The target, an ISAs1 family transposase from Chromatiaceae: AMGAQVKIAALIRARGADYVLALKGNQGTLAAEVEEAFIDADVRDYAGYRSELVETVETGHGRRETRRYRTLGNLEAVPQRAAWQDMNMIGMVESEREVNDKLTRELRFYIGSIGLEAATFARAVRTHWTVENQLH

The starting design, an 88-residue minibinder: MDDDEKIRVKNDDDDDIERELRVLKFFYRFLMSRFNRIKKKIKKNDGDDENGDEYIRRIKKLKKLLKRLEKRIKEVFRKYDDDDDDDD

This is the structural model for those sequences.
Amino acid sequence: AMGAQVKIAALIRARGADYVLALKGNQGTLAAEVEEAFIDADVRDYAGYRSELVETVETGHGRRETRRYRTLGNLEAVPQRAAWQDMNMIGMVESEREVNDKLTRELRFYIGSIGLEAATFARAVRTHWTVENQLH
Amino acid sequence: MDDDEKIRVKNDDDDDIERELRVLKFFYRFLMSRFNRIKKKIKKNDGDDENGDEYIRRIKKLKKLLKRLEKRIKEVFRKYDDDDDDDD
Repeated sequence: AMGAQVKIAALIRARGADYVLALKGNQGTLAAEVEEAFIDADVRDYAGYRSELVETVETGHGRRETRRYRTLGNLEAVPQRAAWQDMNMIGMVESEREVNDKLTRELRFYIGSIGLEAATFARAVRTHWTVENQLH
Repeated sequence: MDDDEKIRVKNDDDDDIERELRVLKFFYRFLMSRFNRIKKKIKKNDGDDENGDEYIRRIKKLKKLLKRLEKRIKEVFRKYDDDDDDDD
């Protein structure tokens, strides 16, 4: 699975397009490296890191969903990136959903060939989210 | 009931602090789960090859990161406690 995604990422890059791919939680060495890179940055409050953050809030029909999109460009802590064509950033999305006074939270991690602009990352995730929902 | 709301109500900085504390606690669970899995692998491998040395190196790295995370949690929690005491 990871080897196949490396090849797909390379094909995407060869055609001049970008990838933004979700990582499953604590699976594989890459996911662990990405998660730990974000933890290391977060404990320092991202001081001195190449990072951006954007927050979106969506409300309606008794529901509230807040998403925080964080990018990180300091990839020295992600040795597995060497296997991936043009991995330029890692991403983290913190989602909070409030329905009927119940609050749920989720963290998701991503890798990508895009730049560090958090708005661009957010847009890419929303598109990928639609595809992932259809594949479930 | 009212006491729970007083603990929560300070200012916008308190909401940011609560959010950061929740994220840090989530990270702590990530690291502890990973730490425990690697400990099990070290036990099964009994350390007679390069995999054992790599697992030990990994454990040292995780311990260091866990210490930094614990320190950060204490720092964030102390700031939250100090703001709460000022209201009392």

The site combines a helix with neighboring strands. On the target's helix, acidic E35, E36, D40 and D42 lie among nonpolar A32, I39 and V43. Its strands add hydrophobic M92, L107 and F109, along with charged R68, E94, E96 and R105. The binder's first helix reaches across both parts, while its second runs along the target's helix. Every structure and binding outcome here comes from computation, and nothing has been measured. Each round mutates the running best, initially the starting design, and is compared with it.

## Round 1: L65G

With L65G, the design is predicted to bind worse. L65, on the binder's second helix, rests against the target's E36, I39 and D40, and the glycine variant cannot be placed reliably. Glycine removes the side chain and makes a helix more flexible, and either effect could contribute.

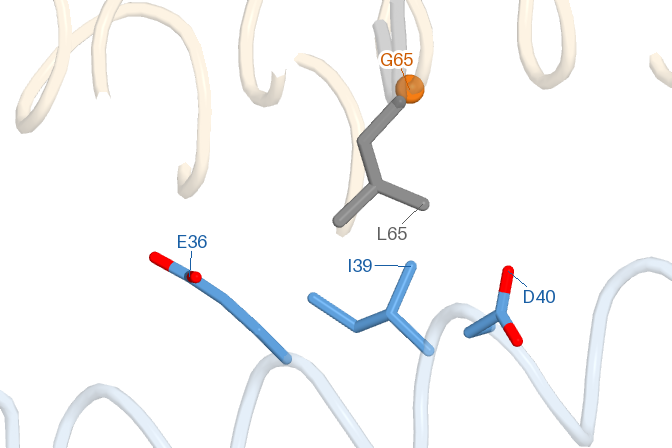
L65G near target E36, I39 and D40, with the variant laid onto the earlier pose; old side chains are gray, new ones orange and target residues blue. These views use one predicted model apiece and draw its polar contacts as dashes; only those that persist from model to model count as bonds in the text.

## Round 2: M32H and S33D

Together, M32H and S33D are predicted to stabilize the complex, and both enter the running best. Neither first-helix position holds a steady contact with the target, before or after. Elsewhere, binder R19 gains a hydrogen bond to the backbone of target E94, and binder E20 no longer sits close to the like-charged target D42. The benefit may be indirect, and cannot be assigned to either mutation.

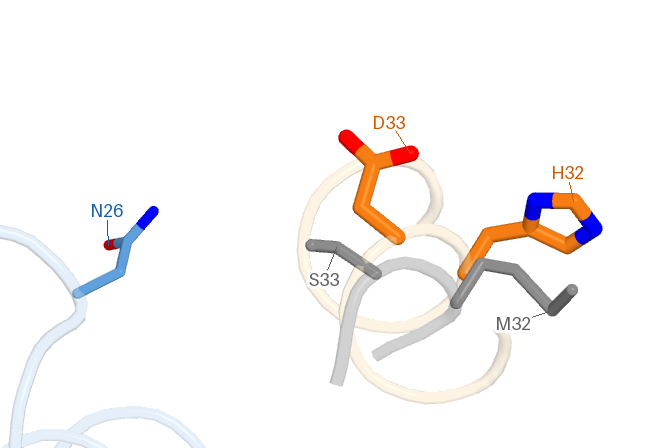
S33D and M32H, shown with target N26.

## Round 3: R34H

R34H is predicted to destabilize the complex severely. From the first helix, R34 lies against the target's A32 and forms salt bridges with its E35 and E36. With histidine, no dependable binding arrangement emerges. Shorter and mostly neutral, histidine is probably a poor substitute beside these acids.

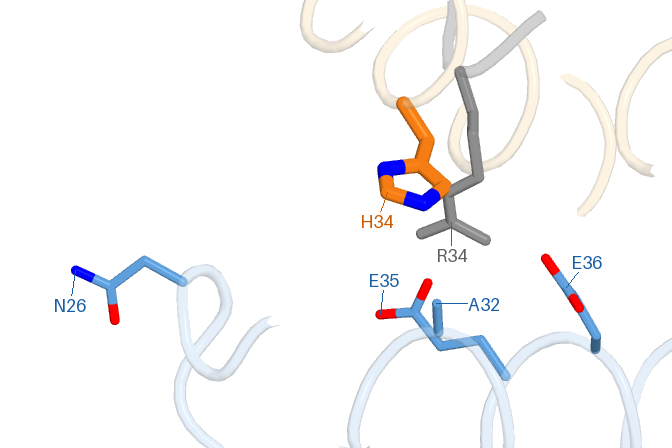
R34H with target N26, A32, E35 and E36.

## Round 4: R19E

The charge reversal R19E is predicted to bind worse. In the running best, this first-helix arginine lies across the target's T66, R68, E94 and E96, hydrogen-bonding to the backbone of T66 and E94 and pairing with both glutamates. E19 finds salt bridges to the target's R68 and R105, but loses the backbone bonds and faces E94 and E96 with a like charge. Binder D16 also loses its salt bridge to target R68. Although this patch carries both charges, arginine appears to fit it better.

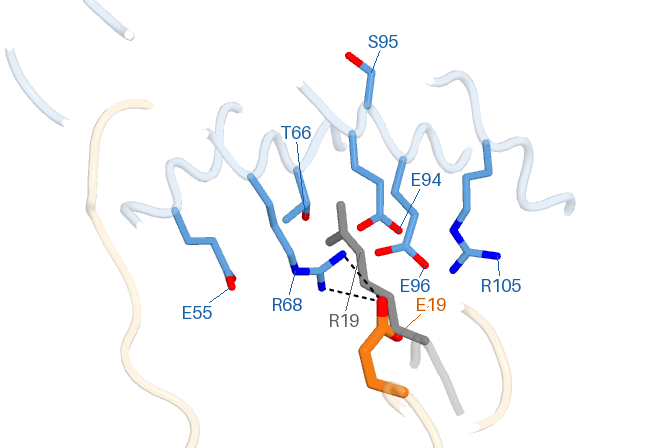
R19E among target E55, T66, R68, E94, S95, E96 and R105.

## Round 5: L24M and F26Y

A design carrying L24M and F26Y is predicted to bind far worse. On the first helix, position 24 only grazes target D42 with either residue, while Y26 keeps the phenylalanine's contact with target L107 and adds F109. Binder R19, however, loses its backbone hydrogen bonds and its packing against target E96. A local gain may have disturbed the fit farther along the helix, though either mutation could be responsible.

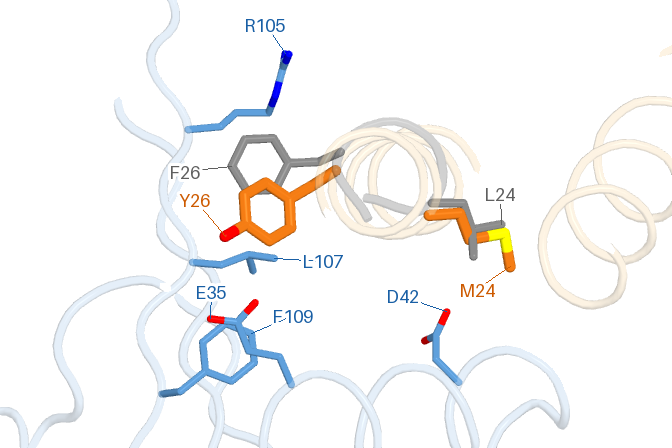
F26Y and L24M with target E35, D42, R105, L107 and F109.

## Round 6: R8N and V23N

R8N with V23N is predicted to destabilize the complex greatly. Position 8, early in the first helix, has no steady target contact in either form. V23 sits against target E94, whereas N23 hydrogen-bonds to target R105. Binder R19 lets go of target T66, and binder D16 loses its salt bridge. The new hydrogen bond seems poor compensation, and asparagine's low helix propensity could matter at both positions.

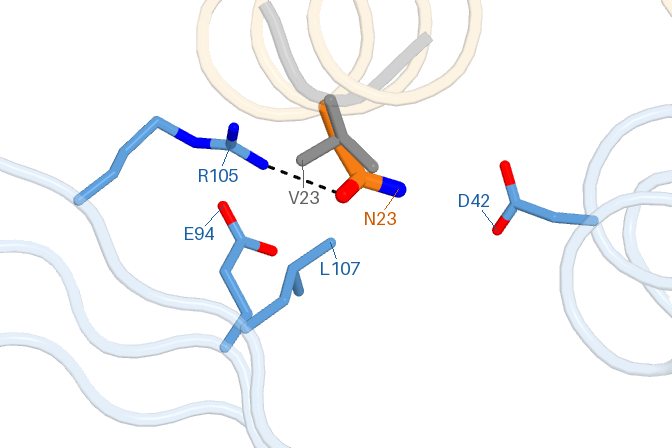
V23N with target D42, E94, R105 and L107.

## Round 7: R8Q, L24I and F26D

Combining R8Q, L24I and F26D gives a design predicted to bind worse. Q8 brushes target E55, and I24 stays marginal to target D42. D26 still touches target L107 and adds a salt bridge to R105, while binder R37 gains a hydrogen bond to the backbone of target N26. Yet the D16 salt bridge and R19's hold on target T66 disappear again. Those losses, or a charge placed against leucine, may outweigh the additions.

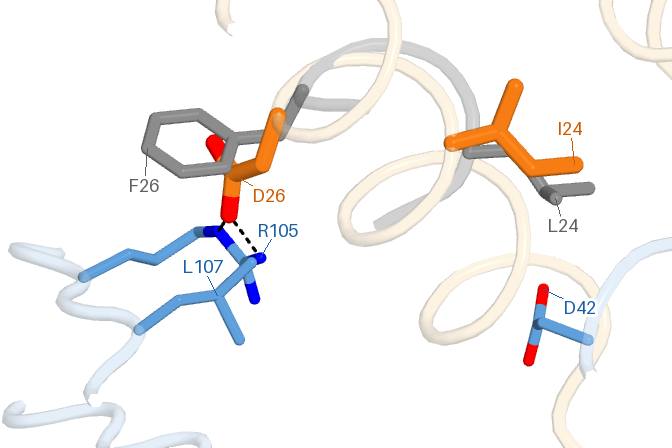
F26D and L24I with target D42, R105 and L107.

## Round 8: R8L and R19L

The pair R8L and R19L is predicted to bind much worse. R8 has no lasting target contact to lose, but leucine at 19 can supply neither the arginine's salt bridges nor its side-chain hydrogen bonds. The variant's placement is uncertain. Given round 4, R19L is the likelier cause, although it is not tested alone.

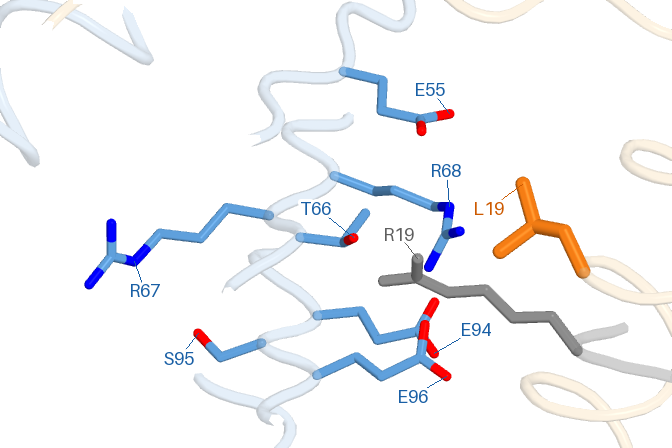
R19L with target E55, T66, R67, R68, E94, S95 and E96.

## Round 9: D4E

D4E is predicted to leave binding about the same, so the running best keeps D4. Near the binder's N-terminus, the aspartate just brushes target T59, and the glutamate has no steady partner. Binder F26 picks up contact with target R105, to no evident benefit. A neutral result is reasonable for a charge-preserving swap at the periphery.

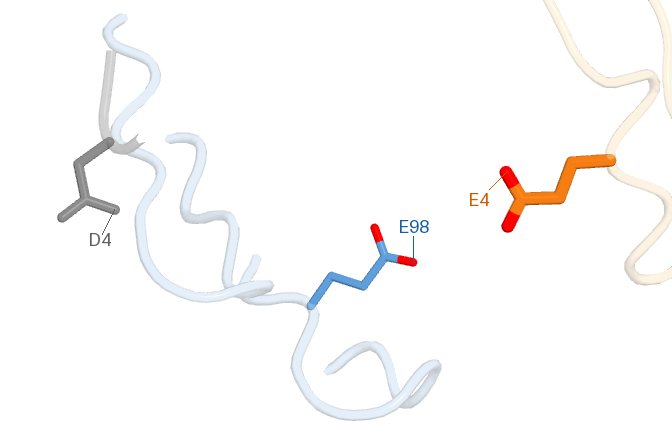
D4E with target E98, the old binder laid onto the new pose.

## Round 10: R68Q

On the binder's second helix, R68Q is predicted to destabilize the complex. The arginine forms a salt bridge with target D40 and lies against V43, though it is also near the like-charged R44. Glutamine only skims these residues. Binder L65 loses contact with target I39, and binder R19 loses its hydrogen bond to T66, so the cost may reflect wider loosening as well as the missing salt bridge.

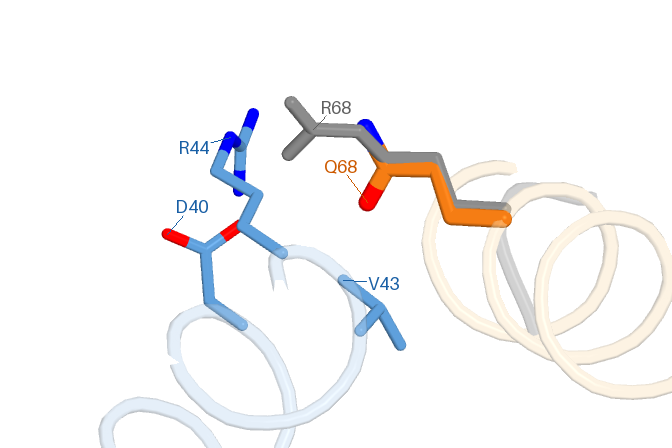
Binder R68Q with target D40, V43 and R44.

## Round 11: R8V and L31Y

With R8V and L31Y, the design is predicted to bind far worse. R8 has no steady target partner, while L31, on the first helix, sits against target I39. The variant has no trustworthy position on the target. Tyrosine may be too bulky for this spot, but a contribution from R8V cannot be excluded.

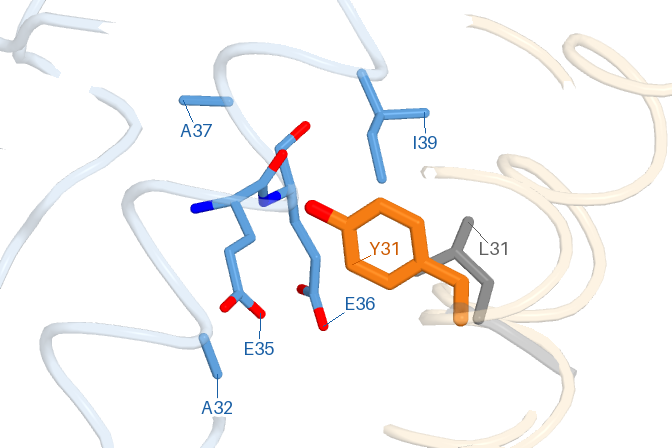
L31Y with target A32, E35, E36, A37 and I39, the variant laid onto the earlier pose.

## Round 12: E5I, R34E and R72S

E5I, R34E and R72S are together predicted to destabilize the complex sharply. Binder E5 only grazes target V57 and E58, R34 pairs with target E35 and E36, and R72, on the second helix, leans on target V43. How the variant would bind is unresolved. An acid at 34 would likely repel the arginine's former partners, which fits round 3, and serine at 72 would offer V43 little surface.

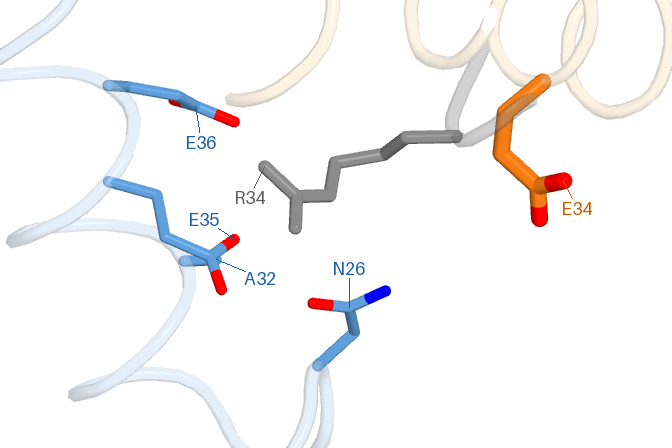
R34E with target N26, A32, E35 and E36, the variant laid onto the earlier pose.

## Round 13: N11A

The N11A variant is predicted to bind worse. N11, on the first helix, makes only a glancing contact with target R64, and alanine makes no steady one. So small a change in contacts does not explain the result.

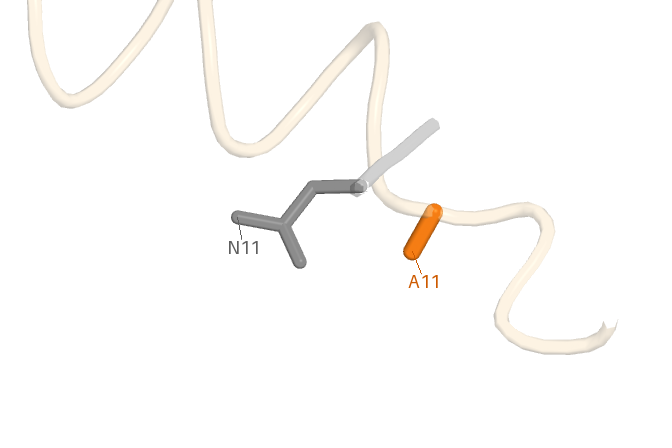
N11A, with the old binder laid onto the new pose and no target residue near enough to draw.

## Round 14: V23H, F26Y and R68Y

V23H, F26Y and R68Y combined are predicted to destabilize the complex. H23 touches and hydrogen-bonds to target D42 and E94, where valine met only E94. Y26 contacts target R105 as well as L107, and Y68 keeps target V43 but gives up the salt bridge to D40. The binder shifts, bringing its L62 against target E36, while its D16 loses the salt bridge and its R19 leaves target T66. As in rounds 6 and 7, new contacts seem not to repay the disruption around R19.

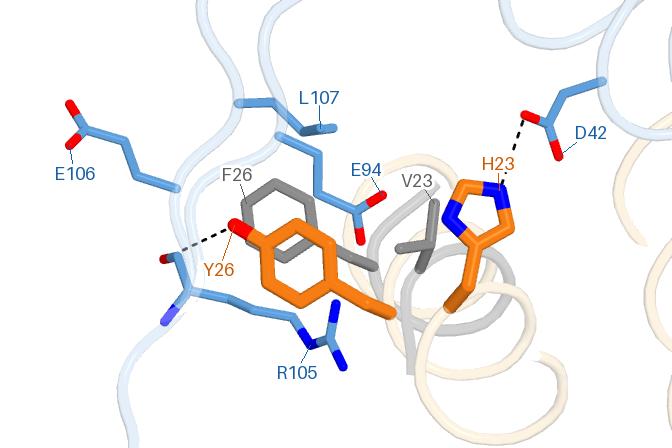
V23H and F26Y with target D42, E94, R105, E106 and L107.

## Round 15: R19E, L24Y and L31K

Much worse binding is predicted for R19E, L24Y and L31K, and the variant cannot be positioned with confidence. R19E removes the arginine from the target's E94 and E96, L24Y enlarges a residue at the edge of target D42, and L31K puts a charge where leucine met target I39. The drop exceeds that for R19E alone, suggesting added harm from one or both of the others.

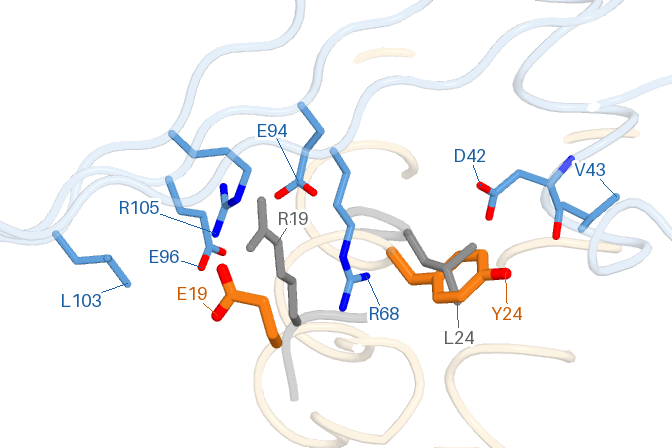
R19E and L24Y with target D42, V43, R68, E94, E96, L103 and R105, the variant laid onto the earlier pose.

## Round 16: R58M, R68A and R72K

R58M, R68A and R72K, all on the second helix, are predicted to bind better as a set and join the running best. M58 gives up the salt bridge to target E36 and has no steady contact. A68 gives up the one to target D40 and only brushes V43, but also removes a positive charge near target R44. K72 keeps the contact with target V43 and adds a salt bridge to D45.

The new pairing and reduced repulsion may both help, though no mutation is isolated. Despite round 10, the binder's arginine at 68 is dispensable in this combination.

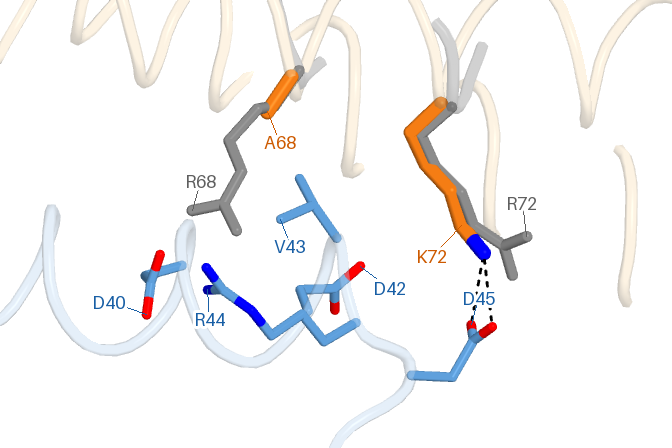
R72K and R68A with target D40, D42, V43, R44 and D45.

## Round 17: F26I

F26I is predicted to stabilize the complex and is carried forward. Both residues rest against target L107, so the contacts do not explain the gain. A smaller aliphatic side chain may nestle better against the leucine. That would fit the poorer predictions with tyrosine and aspartate, although those came with other mutations.

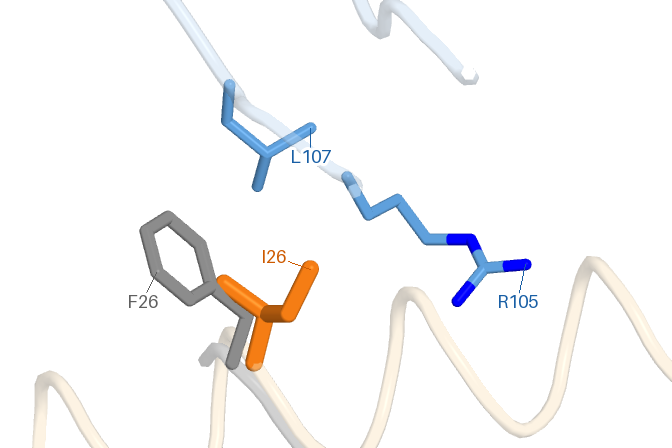
F26I with target R105 and L107.

## What this target wants

The best design overall carries F26I, M32H, S33D, R58M, R68A and R72K. It is predicted to bind far better than the start, with a confidently modelled interface.

Its sequence: MDDDEKIRVKNDDDDDIERELRVLKIFYRFLHDRFNRIKKKIKKNDGDDENGDEYIRMIKKLKKLLKALEKKIKEVFRKYDDDDDDDD

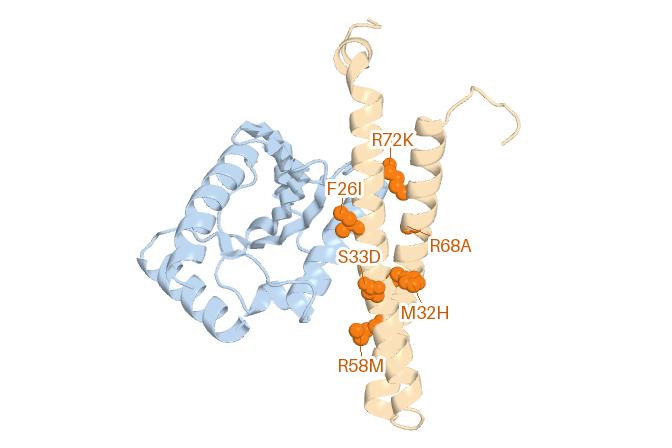
The final complex, with the target in pale blue, the binder in pale orange and side chains that differ from the start as orange spheres.

The predictions favor a hydrophobic center flanked by well-placed positive charges. On the binder's first helix, I26, F27, F30 and L31 cover the target's I39, M92, L107 and F109. On the second, L65 lies against target E36 and D40, and L69 against I39 and V43. Single mutations support isoleucine at 26 and leucine at 65, while F27, F30 and L69 are never varied.

Arginine is favored at binder position 19, where it reaches target E94 and the strand backbone, and at 34, facing target E35 and E36. In the final model, binder D16 pairs with target R68, binder R22 with E96, binder K61 with E36 and binder K72 with D45.

The predictions argue against reversing or removing the charge at 19 or 34 and against glycine at 65. More tentatively, they disfavor bulky or charged residues at 26 and 31 and polar ones at 23. An added hydrogen bond or salt bridge is not enough in itself, since several designs that gain one while loosening R19 are predicted to bind worse.